The starting design was a 94-residue minibinder that sat against a Regulator of ribonuclease activity B domain-containing protein from Pseudoduganella rivuli, pairing one of its strands with a target strand and covering the face of a neighbouring helix.

Target sequence: MRKASLPMFNKFIIGCVLAATTLLANAQSPALAQDAQVIESLRKNGSDFTKHHRVDYFFVMPSEASAKAIAAELAAAGFAVQQIGVPPKQKTWEVHVQRLQLVQVDDMQATTIAFTTLAKKYGGDYDGWGAPAAK

Starting design: MFDNLKELMLELAEKAGDKDFLAVETTEDDDGIKYKLVFFRDKEEKILYLAIYDKETKKYVLLVEMDENGDLHISTRRKASETIKAEAIKKLLQ

The two are predicted to dock like this:
């Protein structure tokens, strides 16, 4: 019953599952695929998704005024503003906000769409999100 | 992706020795997809960075930060990953 193709068969099944998941996410946009990849990396590195994560969100803004404006809107929406500033070796403004929340792929992908639009409203870019692993 | 990023980052830090950067290639699956791992040590902030670049899609897929306590922060931050790549290139030219 053991055939020489058994290791290839297992790798093929794993590869097909990973490829199908990646293709579905990539069909929506590269940013949405990246959200799923971060979540999978958090899971593989010990995150417990029944617990709240301290989720960090990052925006790159063209000016101090635009950075303060988007930060004010995010603060009004319940996000804690951690920093508004110009990172070293950059001329653009970074806005760093944070929220304790559950992390689920559909919610993070919806947030990516909304925050991309919000950043564009003020002439900036959404640079994505991250979190420490929640044990 | 990678199953144990803390061990990977500690291994990269050891391989880098006293250098601030290391760039290596790796393969995580059998279909030949290769990643470029761009490791950078910020000695001032005591933070290790790992930017993971997918050579086929030509996109950064993860940015991993590890503090001096070994705690990981995992993110999508593409612009931050490009900054780390630029610093690594500068170090290679030295």
């Amino acid at each position: 019953m053991r055939k020489a193709s058994l290791p290839m068969f297992n790798k093929f099944i794993i590869g097909c599952v990973l490829a199908a998941t990646t293709l579905l996410a990539n069909a929506q946009s590269p940013a949405l695929a990246q959200d799923a990849q971060v979540i999978e990396s958090l899971r593989k590195n010990g995150s417990d998704f029944t617990k709240h994560h301290r989720v960090d969100y990052f925006f790159v803004m063209p000016s101090e005024a635009s950075a303060k404006a988007i930060a004010a809107e995010l603060a009004a929406a319940g996000f804690a503003v951690q920093q508004i500033g110009v990172p070293p070796k950059q001329k653009t403004w970074e806005v760093h906000v944070q929220r304790l929340q559950l992390v689920q792929v559909d919610d993070m992908q919806a947030t990516t769409i909304a925050f991309t639009t919000l950043a564009k409203k003020y002439g900036g870019d959404y640079d994505g999100w991250g979190a420490p692993a929640a044990k | 992706m990678f199953d144990n990023l803390k061990e990977l980052m500690l291994e990269l830090a050891e391989k880098a020795g006293d250098k601030d950067f290391l760039a290596v290639e790796t393969t995580e699956d059998d279909d030949g997809i290769k990643y470029k791992l761009v490791f950078f040590r910020d000695k001032e902030e005591k933070i290790l960075y790992l930017a993971i670049y997918d050579k086929e899609t030509k996109k950064y897929v993860l940015l991993v930060e590890m503090d001096e306590n070994g705690d990981l922060h995992i993110s999508t931050r593409r612009k931050a990953s490009e900054t780390i790549k630029a610093e690594a290139i500068k170090k290679l030219l030295q």

All structures and binding outcomes described here came from computational prediction, and none was measured.

Binder L72, I74 and T76, in the sixth strand and the following loop, made backbone hydrogen bonds with target A133, A131 and W129. Binder L62, I74 and T76 lay against the target helix bearing Q34, V38, S41 and L42, while the binder's N-terminus met target K44 and N45. Further along, binder R77 formed salt bridges with target E94 and D127.

R78Y+K79W, at the start of the binder's second helix, was predicted to bind worse than the starting design. The tyrosine spread over target A31, Q34 and Y126 to G128 but lacked the arginine's hydrogen bond to Q34. The tryptophan gave up the lysine's packing against target V60, D125 and D127. The binder also shifted, and its T76 lost hydrogen bonds. Neither substitution could be blamed alone.

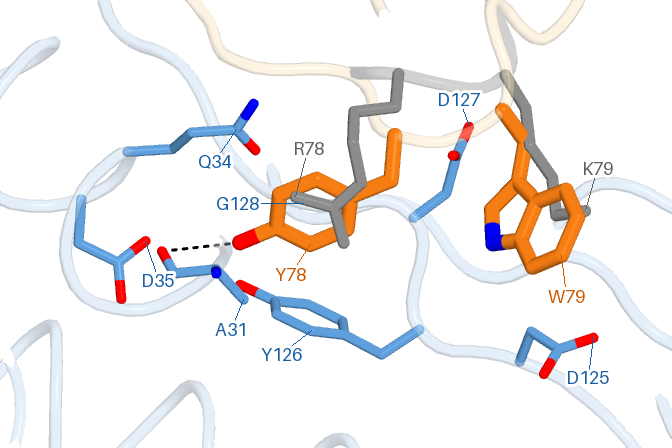
R78Y+K79W near target A31, Q34 and D125 to G128, with old side chains in gray, new ones in orange and target residues in blue. Here and below, any dashes link polar atoms that lie close in one sampled model; the text goes by what most predictions agree on, which may be fewer bonds.

L5F+L72G was expected to be a far weaker binder. Both leucines, in the first helix and sixth strand respectively, had rested against target N45, and the new design could not be placed reliably. Glycine may have loosened the pairing strand, although its effect was not separated from that of the larger phenylalanine.

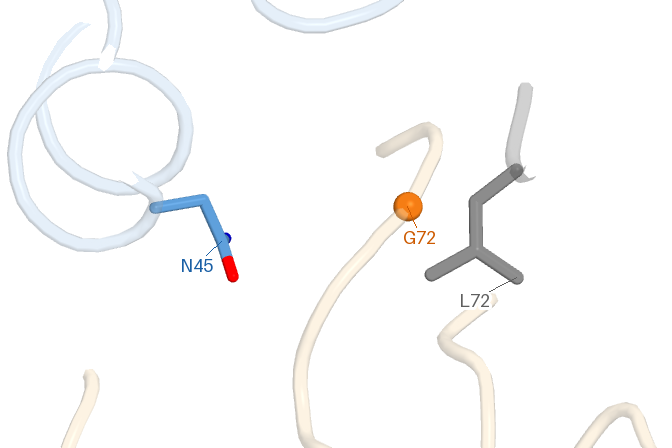
L72G beside target N45.

L72K alone was also predicted to be severely damaging. The lysine still touched target N45, but the backbone hydrogen bond to target A133 disappeared, as did polar contacts from other binder residues to target K44 and Q34. Leucine therefore seemed to help hold this end of the strand in place.

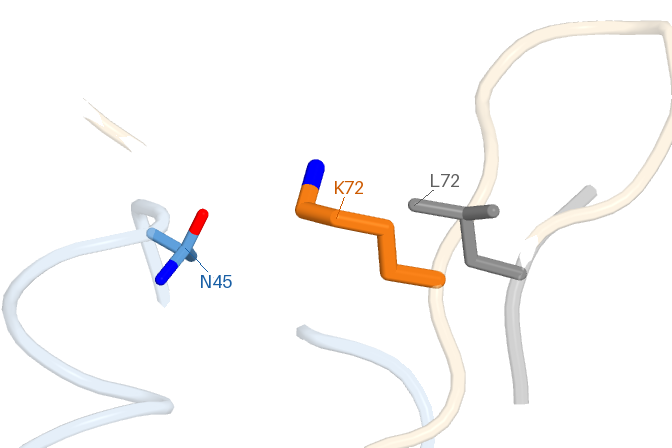
L72K beside target N45.

I74Q, in the middle of the same strand, made the design much less likely to bind, by the model. The isoleucine had packed against target S41 and L42 while pairing with A131, and with glutamine no dependable complex emerged. A polar amide was probably costly to bury against this largely nonpolar patch.

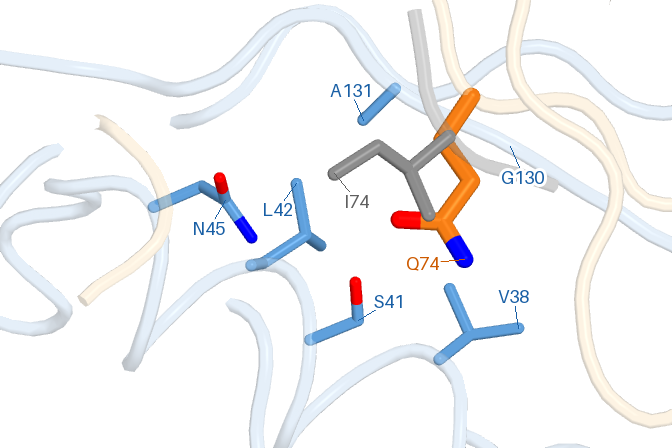
I74Q laid onto the earlier design's pose, with target V38, S41, L42 and A131.

M1Y, at the binder's N-terminus, was predicted to bind worse. The methionine's backbone had hydrogen-bonded to target K44, whereas the tyrosine made no lasting contact, so the ring apparently offered nothing to replace that bond.

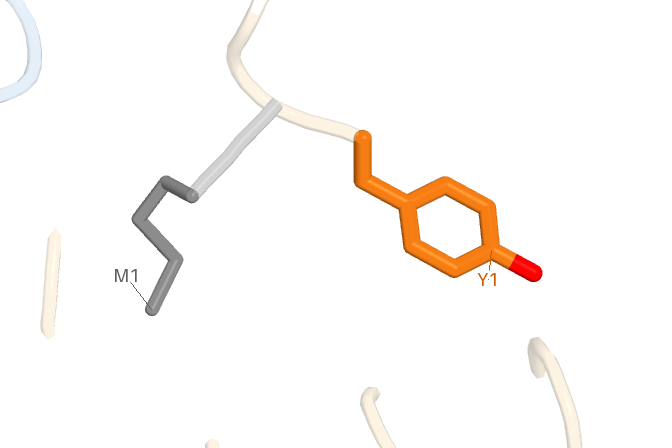
M1Y with the old binder laid onto the new pose and no target residue close enough to draw.

T76E, in the loop after the sixth strand, was predicted to be tolerated without improving on the start. The glutamate preserved backbone pairing with target W129 and packing against Q34 and V38, but brought its negative charge near target D35. That repulsion may have offset new contacts made by binder I74 and R78.

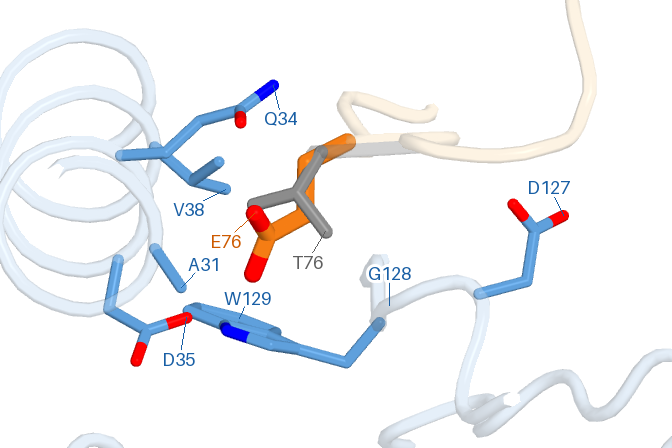
T76E among target Q34, D35, V38 and W129.

D3E left predicted binding about the same. In the N-terminal loop, the aspartate's salt bridge with target K44 gave way to simple packing by the longer glutamate, suggesting that this charge pair contributed little.

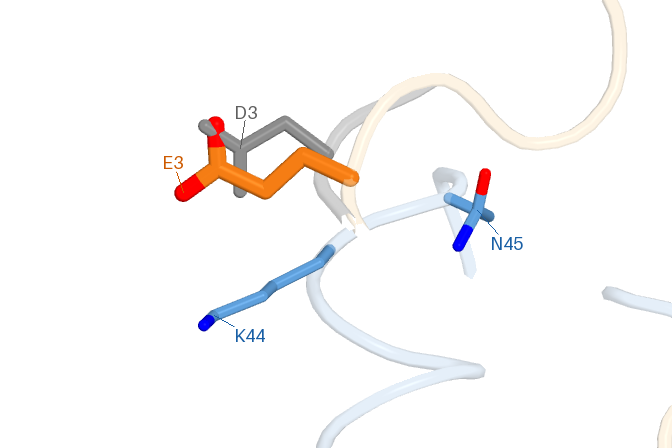
D3E beside target K44 and N45.

I74L was predicted to bind better and became the current lead. Like isoleucine, leucine lay against target S41 and L42 and paired with A131, keeping the site hydrophobic. Elsewhere, binder R78 gained a backbone-to-backbone hydrogen bond with target D127. That bond had also appeared with T76E without a net benefit, so the contacts did not fully explain the gain.

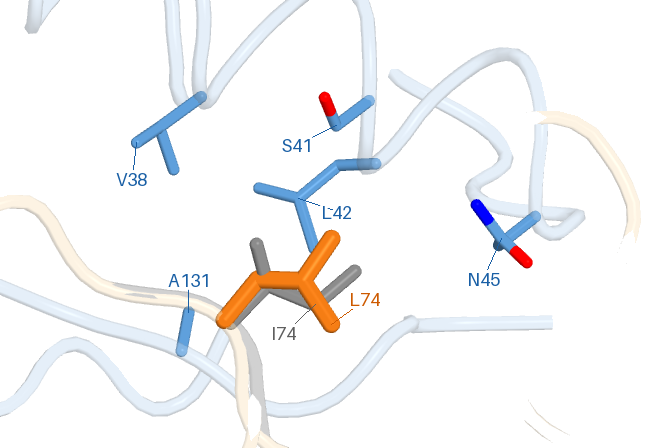
I74L among target V38, S41, L42 and A131.

Adding A23I+A80M was predicted to be advantageous, and both substitutions were carried forward with I74L as the current lead. Binder position 23, in the first strand, had no persistent target contact with either side chain. In the second helix, A80 had only grazed target D127, whereas M80 hydrogen-bonded to it through its backbone. Binder D3, F40 and H73 also gained packing against target K44, K89 and P132, respectively. The binder may have settled more closely, but the two substitutions were not tested separately.

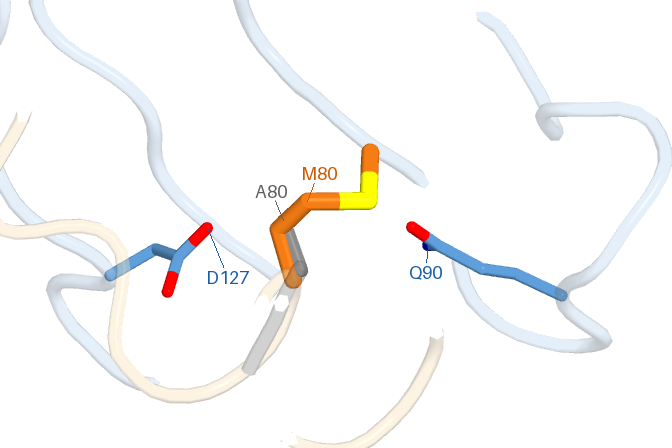
A80M near target Q90 and D127.

Y60F+H73F was expected to bind about as well as the current lead. Binder F60, in the fifth strand, kept the backbone hydrogen bond to target Q34 and added packing there. In the sixth strand, F73 traded the histidine's hydrogen bond to target D56 for packing against D56 and F58. Binder F40 and D42 lost their contacts with target K89, and the gains and losses appeared to balance.

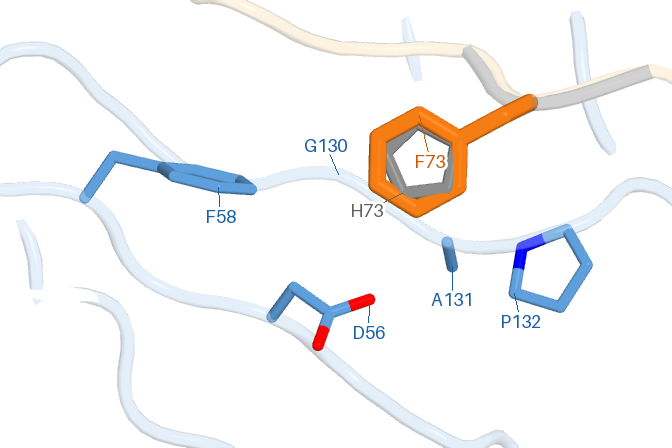
H73F with target D56, F58 and G130 to P132.

D3E, now made on the current lead, was again predicted to be neutral. Either acidic side chain rested against target K44, and a new backbone hydrogen bond from binder N4 to target N45 brought no evident advantage.

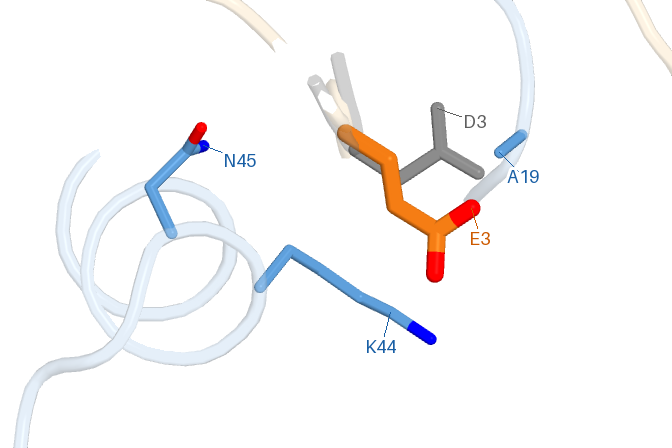
D3E with the old binder laid onto the new pose, near target A19, K44 and N45.

H73F+T83K was about as likely to bind as the current lead, by the model. The phenylalanine again exchanged a hydrogen bond to target D56 for broader packing. In the second helix, binder T83 had touched target K89, while the longer lysine hydrogen-bonded to target Q90 and the backbone of P88. Binder F40 and D42 again let go of target K89, perhaps cancelling any benefit.

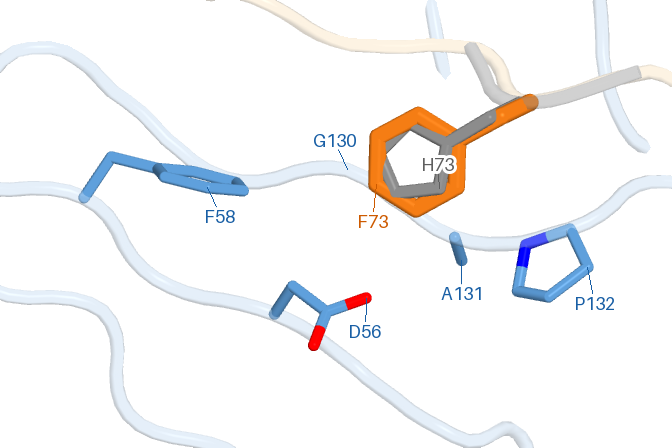
H73F beside target D56, F58 and P132.

S75H, in the sixth strand, was expected to give a weaker binder. The serine had made only glancing contact, and the histidine pressed against target F58 and G130. However, binder H73 lost its hydrogen bond to target D56, and the F40 and D42 contacts with target K89 disappeared. Similar losses had been tolerated in the H73F designs, so crowding by the ring beside the paired strands was a plausible further cause.

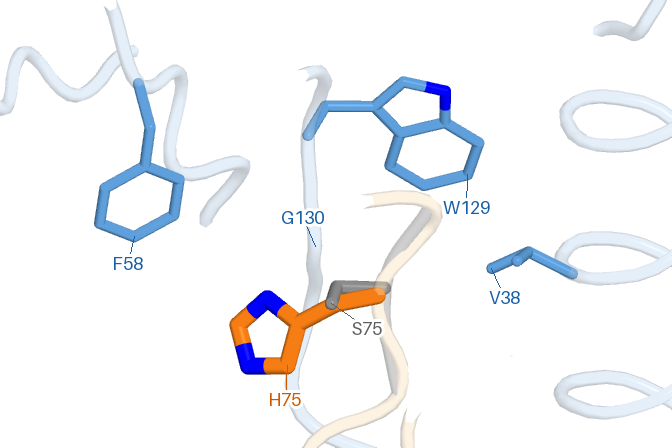
S75H among target V38, F58, W129 and G130.

R77K, in the loop before the second helix, was predicted to be damaging. Arginine had packed against target F58 and D127 and formed salt bridges with both E94 and D127. Lysine kept only the F58 and E94 contacts, and the binder shifted, gaining contacts with target Q90 while its T76 lost packing against target W129. The broad guanidinium group seemed able to span the two carboxylates in a way that a single amine could not.

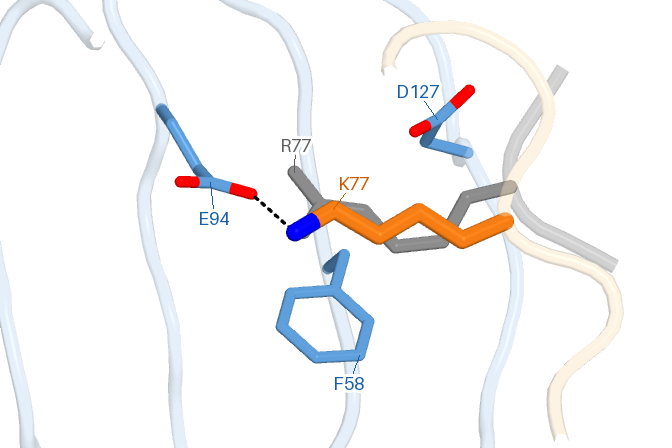
R77K with target F58, E94 and D127.

I47K+L62M was predicted to be tolerated, with no net gain. Binder position 47, in the fourth strand, had no stable contact with the target before or after. In the fifth strand, methionine covered target V38 and S41 as leucine had, consistent with a site that accepted either flexible hydrophobic side chain.

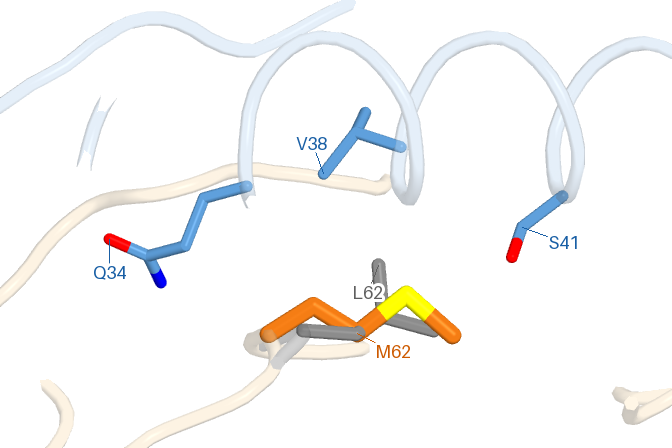
L62M against target Q34, V38 and S41.

The reversion L74I was expected to bind much like the current lead, which retained leucine. Isoleucine kept the contacts with target S41, L42 and A131 and added V38, while binder H73 lost its packing against target P132. The earlier advantage of leucine thus appeared to depend on context, since it was no longer evident alongside A23I+A80M.

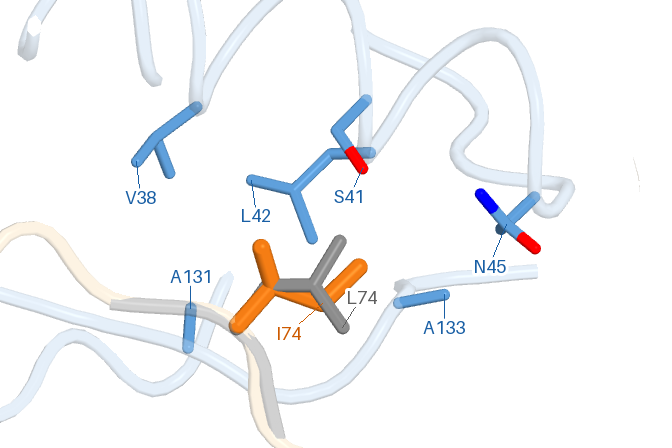
L74I among target V38, S41, L42 and A131.

K59R, in the fifth strand, made little difference to predicted binding. Both long, positively charged side chains lay against target P30, and binder F40 lost its contact with target K89 at no apparent cost.

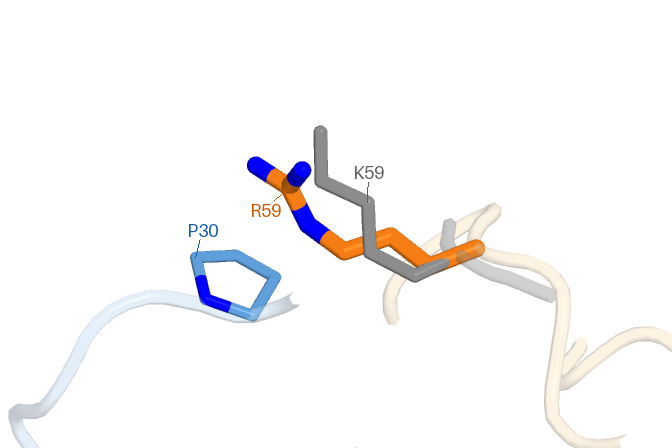
K59R beside target P30.

L62M+K79I was predicted to bind neither better nor worse. Methionine again reproduced leucine's contacts with target V38 and S41. Binder I79 lost the lysine's packing and salt bridge with target D125, but still lay against target V60 and D127 and kept the backbone hydrogen bond to D127. Packing therefore seemed more important here than charge, in keeping with its loss in the earlier design containing K79W.

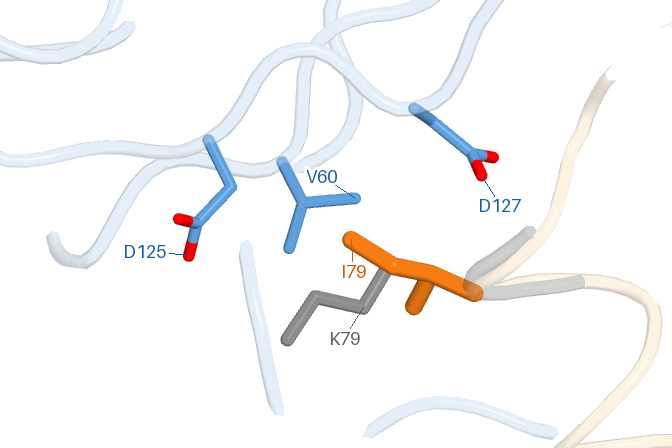
K79I with target V60, D125 and D127.

The best design overall carried A23I+I74L+A80M. It was expected to be a far stronger binder than the starting design, and its interface was modelled with confidence.

Final design: MFDNLKELMLELAEKAGDKDFLIVETTEDDDGIKYKLVFFRDKEEKILYLAIYDKETKKYVLLVEMDENGDLHLSTRRKMSETIKAEAIKKLLQ

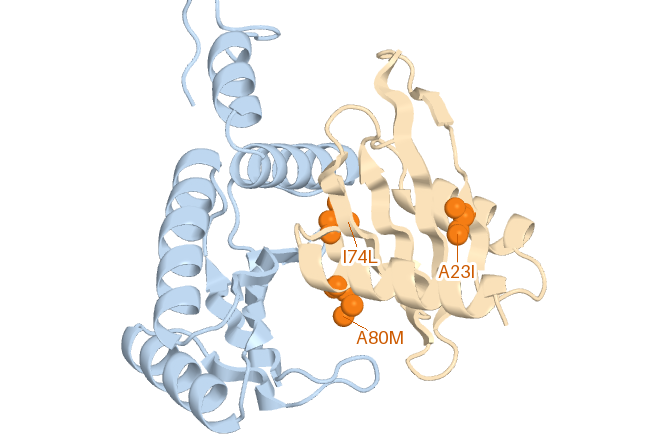
The whole final complex, with the target in pale blue, the binder in pale orange and side chains that differ from the start as orange spheres.

For this target, the predictions favored a binder that paired its backbone with target A133, A131, W129 and D127 through positions 72, 74, 76 and 78. They favored leucine at binder position 72, leucine or isoleucine at 74 and leucine or methionine at 62, giving a hydrophobic surface beside the target helix. A small serine was preferred at binder position 75, and arginine at 77 to reach both target E94 and D127. Binder position 73 accepted histidine or phenylalanine, 76 threonine or glutamate, and 79 lysine or isoleucine packed against target V60. Binder I23 and M80 were favored as a pair.

The predictions argued against lysine at binder position 72, glutamine at 74, histidine at 75, lysine at 77 and tyrosine at 1, and against the combinations L5F+L72G and R78Y+K79W. Salt bridges to target K44, K89 and D125 could be lost with little predicted effect, whereas the paired strand, its hydrophobic side chains and the bridging arginine appeared to carry the interface.